# Mutating an antibody against a putative pre-16S rRNA nuclease

The target was a putative pre-16S rRNA nuclease from Desulfurobacteriaceae, possibly a single domain of it. Its site combined strands, flanking helices and a loop, mixing hydrophobic and charged side chains.

Target sequence: MKRVMALDVGFKKIGIAVSDPLLLTANPHSIIYRKSNKETFSKLLELIEKLDVGKIIIGIPISSEGKETKMAEKIKKFALKLDSFLKERGKKIEIVFIDESYSSLEAKELCRFLGKTEKEEIDDIAAALMLKEWLKVSTMY

Starting antibody Fv: VH: QVQLVQSGAEVKKPGASVKVSCKASGYGSTSSLIHWVRQAPGQGLEWMGYIRISSGSTKYNEKFKGKATMTSDTSASTAYMELSSLRSDDTAVYYCARGSVRRVLSLAYWGQGTTVTVSS VL: DIVMTQSPSTLSASVGDRVTITCKASQSIGMFLAWYQQKPGKAPKLLISDATRLQSGVPSRFSGSGSGTEFTLTISSLQPDDFATYFCQQSLDNPWTFGQGTKLEIK

A model of the two together, with the target as the first chain:
Amino acid sequence: MKRVMALDVGFKKIGIAVSDPLLLTANPHSIIYRKSNKETFSKLLELIEKLDVGKIIIGIPISSEGKETKMAEKIKKFALKLDSFLKERGKKIEIVFIDESYSSLEAKELCRFLGKTEKEEIDDIAAALMLKEWLKVSTMY
Amino acid sequence: QVQLVQSGAEVKKPGASVKVSCKASGYGSTSSLIHWVRQAPGQGLEWMGYIRISSGSTKYNEKFKGKATMTSDTSASTAYMELSSLRSDDTAVYYCARGSVRRVLSLAYWGQGTTVTVSS
Amino acid sequence: DIVMTQSPSTLSASVGDRVTITCKASQSIGMFLAWYQQKPGKAPKLLISDATRLQSGVPSRFSGSGSGTEFTLTISSLQPDDFATYFCQQSLDNPWTFGQGTKLEIK
Repeated sequence: MKRVMALDVGFKKIGIAVSDPLLLTANPHSIIYRKSNKETFSKLLELIEKLDVGKIIIGIPISSEGKETKMAEKIKKFALKLDSFLKERGKKIEIVFIDESYSSLEAKELCRFLGKTEKEEIDDIAAALMLKEWLKVSTMY
Repeated sequence: QVQLVQSGAEVKKPGASVKVSCKASGYGSTSSLIHWVRQAPGQGLEWMGYIRISSGSTKYNEKFKGKATMTSDTSASTAYMELSSLRSDDTAVYYCARGSVRRVLSLAYWGQGTTVTVSS
Repeated sequence: DIVMTQSPSTLSASVGDRVTITCKASQSIGMFLAWYQQKPGKAPKLLISDATRLQSGVPSRFSGSGSGTEFTLTISSLQPDDFATYFCQQSLDNPWTFGQGTKLEIK
């Protein structure tokens, strides 16, 4: 099976997590430091090809007002441009959106703890927690 | 099973108000967004906005600001929409709807609808 | 607001026919599009998400295609259960907007 990739899209950074080919685990992978869209999308395409990715999930803060509403709009526009970029290069990659509020309380607290006390970048860990929740949820297609 | 159950039909006079309820059950119900969609008789669908039951956070279609007020009760897993200063052109069926946990940008689950009739 | 325009407004067809309904967006919406079926007195039912993804439990005779500004819903061989009104809907920008609907009637 093709892997699933999760993106935690921020203003300056994108956290990346990927599943195994059997869709059983969610693994933090890397962090992209955003530059131009072309450069950023090219790095994503390289990972998509190397890892045989068939689906991208993107978390959005769709329930919020103000700054979070603007962030959700920017993430949708990012995804629209990414989809166009991939299609122009012959890639049929399904992009789906999840509500970033579905992360468990424990997972959210772990990310906040690591960001506050360890001073480490946690964007790929955040992406992995979203991917883990997405993989666990039973859905009817 | 995700299920949305709405309150019953209402008949109101112009100038009154009405409060429609939408009780959500099943996986992700209080953490999901409950959307409100209206359909006037013989007309298409209009998106009115949404509320997250757990936080009470809302987003309104600007067309309905001042007309509609969305609230929630987390302990009852229920979203409410109040329509104020009713006019005859507020006569419609009002639906609540939500997305699935895995796909939040389409409306996979719908309530049965609540008919609101405004007449003299 | 993004305007969604459906054509035709009404379509007459027979059981077994292949039908196509078109939805045009006033700006590029990519794949931020869904299709719904509605029967009289009933709530809408999601058929297609993300322009092309068939919802679970929806018969495979339904398919969606398109991206950017123009999208189609196709029913490959009409069944009696398919006579209904169909709506497209964009989820790119708030407010979310629906097409005006296409009524599919028995010939």

All structures and binding effects here were computed, and would need experiments to confirm them. Antibody residues are marked HC (heavy chain) or LC (light chain), and unmarked residues belong to the target. Numbering is sequential along each chain. Each candidate was built on and compared with the reference, the best design up to that point.

## HC Asn32 and LC Leu32

Per the model, asparagine in place of HC Ser32, with leucine in place of LC Phe32, probably left recognition intact. The leucine lost the ring's contact with Lys76 but still covered Leu80 and Phe97, which may have sufficed. The asparagine gave up a marginal contact with Tyr102. Neither mutation was kept.

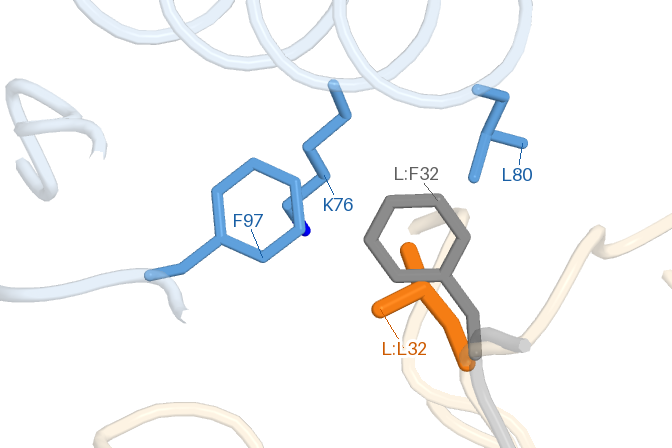
Leucine (orange) in place of LC Phe32 (gray), with target Lys76, Leu80 and Phe97 in blue. Only one of the repeated predictions is pictured each time, with dashes for its possible hydrogen bonds; the description keeps to bonds found in a majority of the models.

## HC Arg59 and LC Val31

With arginine in place of HC Lys59 and valine in place of LC Met31, predicted affinity fell sharply. The methionine had rested against Asp83, Ile95 and Phe97, while the lysine had no stable partner. Valine may have been too short for that patch, but this candidate could not be placed reliably, and neither mutation was tested alone.

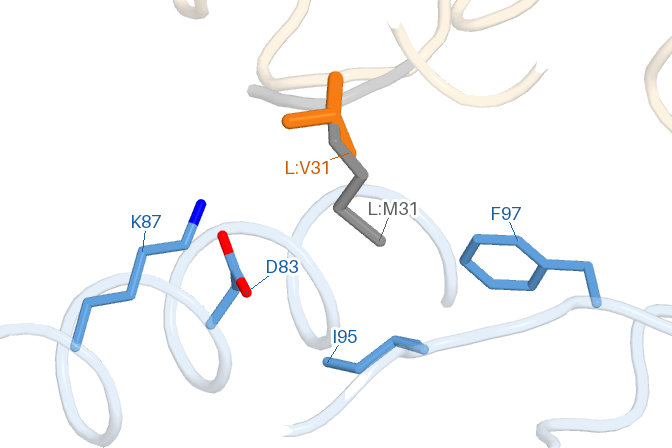
Valine in place of LC Met31, with Asp83, Ile95 and Phe97.

## HC Tyr52 and LC Asp92

Given tyrosine in place of HC Arg52 and aspartate in place of LC Leu92, modelled binding went far down. The arginine had formed a salt bridge with Asp99, and the leucine had lain against Lys76. Losing either the charge pair or the nonpolar contact could have been costly, though no dependable structure emerged to show it.

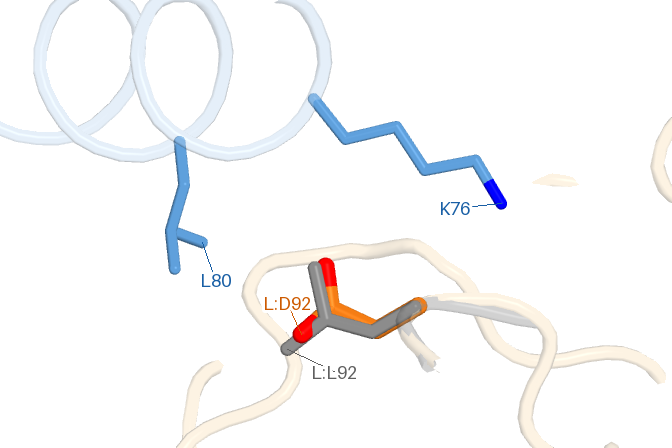
Aspartate in place of LC Leu92, overlaid on the reference pose beside Lys76 and Leu80.

## HC Phe102

The candidate with phenylalanine in place of HC Arg102 showed much poorer predicted binding. Arginine had packed against Trp134 and Val137 and hydrogen-bonded to the Trp134 backbone. The new arrangement was uncertain, but a rigid ring with no hydrogen-bond donor plausibly suited this spot poorly.

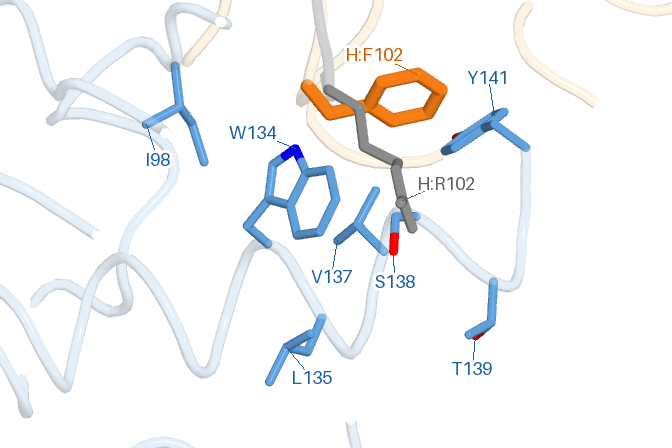
Phenylalanine in place of HC Arg102, with Trp134, Val137 and Ser138.

## HC Ala32 and HC Gln102

With alanine in place of HC Ser32 and glutamine in place of HC Arg102, the interaction was predicted to be favored. Glutamine preserved the packing against Trp134 and Val137 and the bond to the Trp134 backbone, and added a hydrogen bond to Ser138. Alanine, like serine, only grazed Tyr102. A flexible polar side chain seemed to suit this helix, though the gain belonged to the pair, which entered the reference.

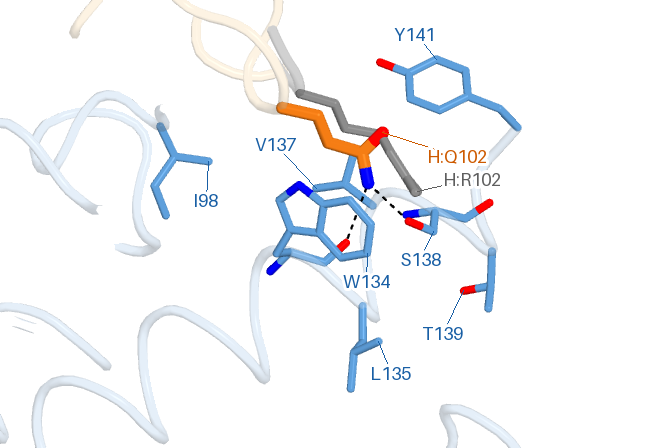
Glutamine in place of HC Arg102, with Trp134, Val137 and Ser138.

## HC Ala100 and HC Trp109

Alanine in place of HC Ser100 and tryptophan in place of HC Tyr109 likely left complex formation unaffected in the model. Both positions were peripheral: alanine lost a faint contact with Tyr102, and the larger ring still only brushed Tyr141. The reference stood.

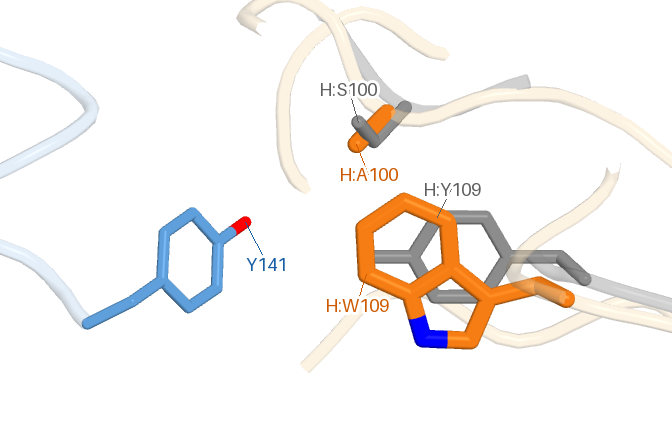
Tryptophan in place of HC Tyr109 and alanine in place of HC Ser100, with Tyr141.

## HC Lys98 and LC Tyr32

According to the model, lysine in place of HC Arg98 and tyrosine in place of LC Phe32 probably impaired recognition. Tyrosine kept the ring's contacts and added a hydrogen bond to the Lys76 backbone, while lysine, like arginine, hardly reached Tyr102. However, packing was lost between HC Val104 and Ile98, LC Met31 and Asp83, and LC Leu92 and Lys76, perhaps outweighing the new bond.

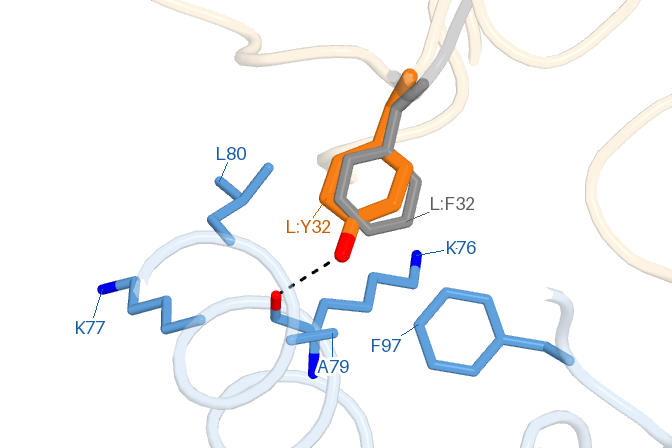
Tyrosine in place of LC Phe32, with Lys76, Leu80 and Phe97.

## HC Lys31 and HC Arg58

With lysine in place of HC Ser31 and arginine in place of HC Thr58, computed affinity rose. Serine had only skimmed Ser101 and Tyr102, whereas lysine packed against Tyr102, presumably using its long hydrocarbon stem. Arginine retained threonine's hydrogen bond to Ser64, made through the antibody backbone. Both mutations were carried forward.

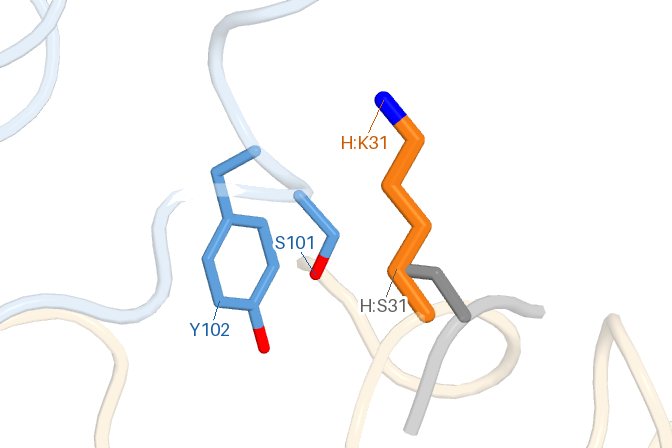
Lysine in place of HC Ser31, with Ser101 and Tyr102.

## LC Phe31

Predicted binding went up with phenylalanine in place of LC Met31. In the reference, methionine touched Ala79, Leu80, Asp83 and Ile95; the ring settled against Leu80, Asp83 and Phe97. A large aromatic group probably matched this mostly hydrophobic patch, consistent with the poor showing of the valine candidate. The mutation was kept.

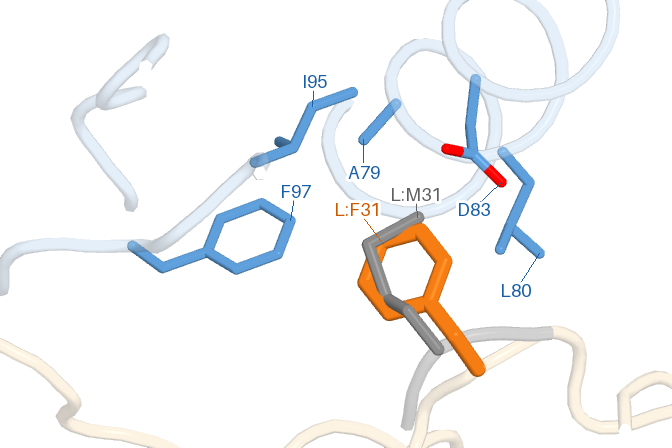
Phenylalanine in place of LC Met31, with Leu80, Asp83 and Phe97.

## HC Thr106

The candidate with threonine in place of HC Ser106 showed unchanged binding in the model. Neither residue held a lasting target contact, so the extra methyl group apparently had little to act on. Serine stayed.

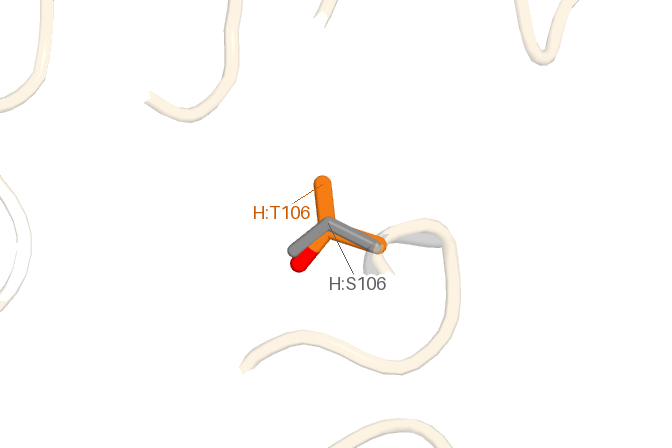
Threonine in place of HC Ser106, with no target residue near enough to draw.

## HC Lys27 and HC Phe103

With lysine in place of HC Tyr27 and phenylalanine in place of HC Arg103, the interaction was expected to be disfavored. Tyrosine had hydrogen-bonded to Glu133 and covered Val137 and Met140; lysine merely brushed Met140. Phenylalanine kept arginine's contact with Val96 and removed a positive charge near Lys55, but sacrificed the Glu94 salt bridge. The combined losses probably exceeded that relief.

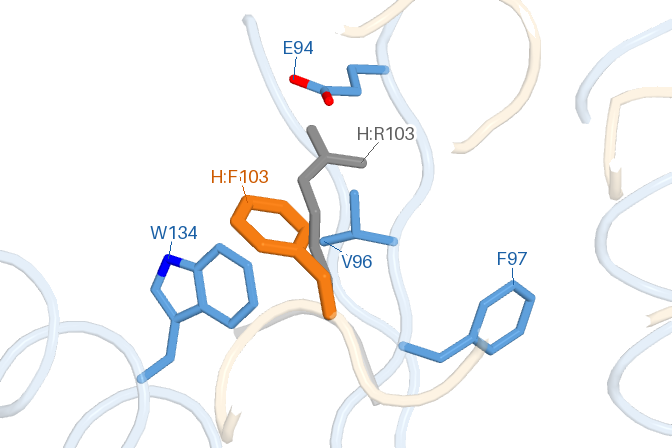
Phenylalanine in place of HC Arg103, with Glu94 and Val96.

## HC Thr58 and LC Lys53

Threonine in place of HC Arg58 and lysine in place of LC Arg53 likely made little difference to modelled complex formation. The hydrogen bond to Ser64 disappeared, and lysine touched Glu94 without arginine's salt bridge. Both bonds therefore looked dispensable, but the reference remained as it was.

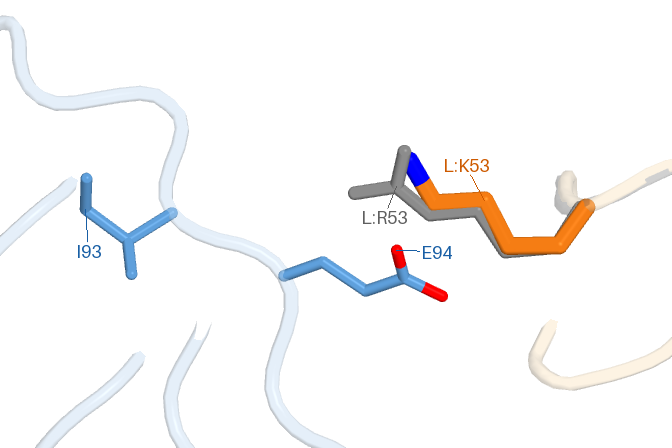
Lysine in place of LC Arg53, with Ile93 and Glu94.

## HC His108 and LC Leu32

Per the model, histidine in place of HC Ala108 and leucine in place of LC Phe32 probably preserved recognition. Histidine, like alanine, found no steady partner. Leucine again let go of Lys76 while holding Leu80 and Phe97, suggesting that the hydrophobic contacts mattered more. Neither was adopted.

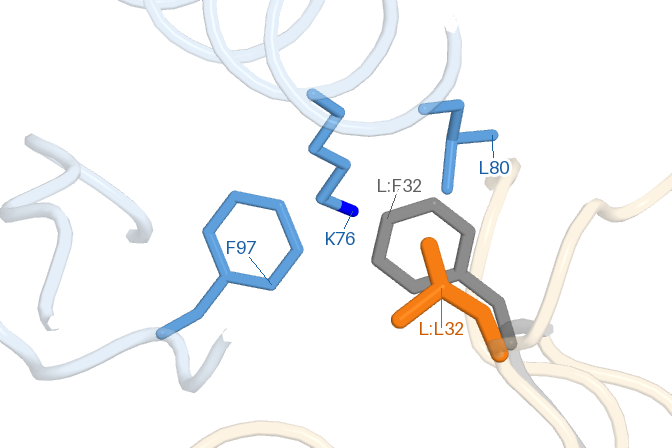
Leucine in place of LC Phe32, with Lys76, Leu80 and Phe97.

## HC Asp27 and HC Ile105

With aspartate in place of HC Tyr27 and isoleucine in place of HC Leu105, predicted affinity fell. Short, acidic aspartate lost tyrosine's bond to the likewise acidic Glu133 and scarcely reached Val137. Isoleucine, branched closer to the backbone, kept Phe97 but lost Lys76. Either mutation could have been responsible.

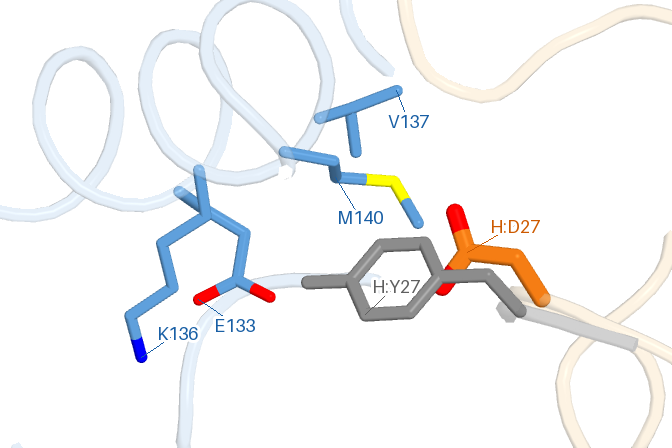
Aspartate in place of HC Tyr27, with Glu133, Val137 and Met140.

## HC Arg31 and LC Leu32

Computed binding stayed about level with arginine in place of HC Lys31 and leucine in place of LC Phe32. Arginine, also long and basic, still lay against Tyr102, exchanging a hydrogen bond with Ser101 for one to the Ser103 backbone. Leucine this time retained Lys76 alongside Leu80 and Phe97. The reference was unchanged.

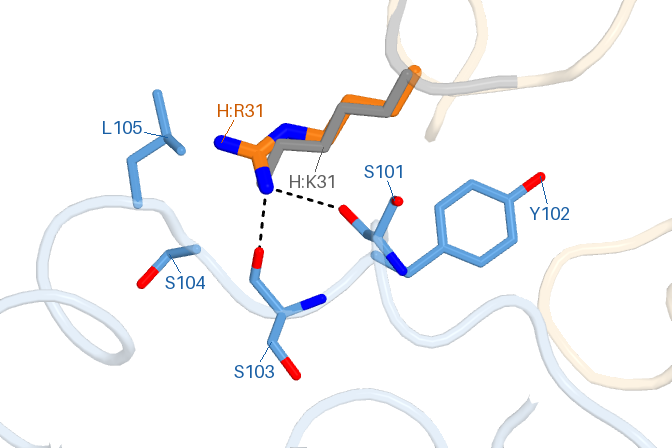
Arginine in place of HC Lys31, with Ser101, Tyr102 and Ser103.

## HC Asn28

The candidate with asparagine in place of HC Gly28 showed essentially unchanged predicted binding. Glycine's backbone had hydrogen-bonded to Tyr102; asparagine instead leaned on that residue and bonded to Glu133. The trade appeared even and was not kept.

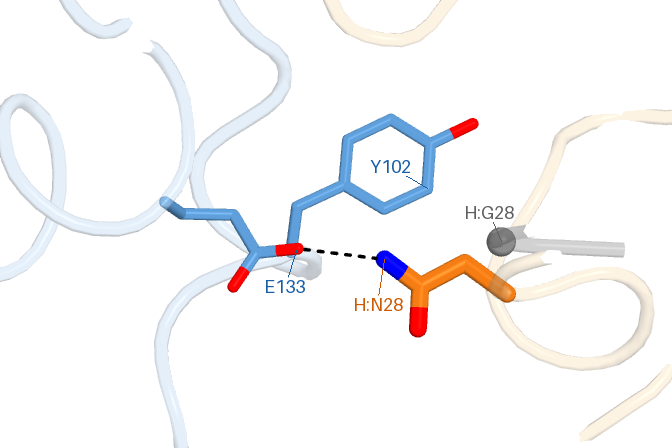
Asparagine in place of HC Gly28, with Tyr102 and Glu133.

## The best design and what the target favored

The best design was the candidate that introduced LC Phe31, which also carried HC Lys31, HC Ala32, HC Arg58 and HC Gln102. Its predicted binding was far better than that of the starting antibody.

Final sequence: VH: QVQLVQSGAEVKKPGASVKVSCKASGYGSTKALIHWVRQAPGQGLEWMGYIRISSGSRKYNEKFKGKATMTSDTSASTAYMELSSLRSDDTAVYYCARGSVQRVLSLAYWGQGTTVTVSS VL: DIVMTQSPSTLSASVGDRVTITCKASQSIGFFLAWYQQKPGKAPKLLISDATRLQSGVPSRFSGSGSGTEFTLTISSLQPDDFATYFCQQSLDNPWTFGQGTKLEIK

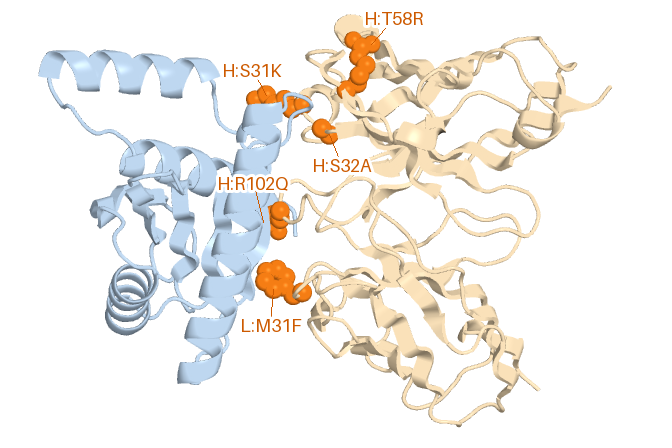
The final complex, with the target pale blue, the antibody pale orange and the mutated side chains as orange spheres.

The predictions favored hydrophobic cover around Phe97 and Leu80: an aromatic ring at LC position 31, phenylalanine or leucine at LC position 32, and HC Leu105 beside HC Val104, whose backbone paired with that of Phe97.

Around this core, they favored side chains that combined packing with polarity: HC Gln102 at Trp134 and Ser138, HC Tyr27 at Glu133 and Val137, and lysine or arginine at HC position 31 against Tyr102. HC Arg52 and HC Arg103 supplied salt bridges to Asp99 and Glu94, respectively.

The clearest thing to avoid was phenylalanine at HC position 102. Paired mutations also cautioned, less conclusively, against removing those heavy-chain salt bridges, putting a charge at HC position 27, or introducing LC Val31, LC Tyr32, LC Asp92 or HC Ile105.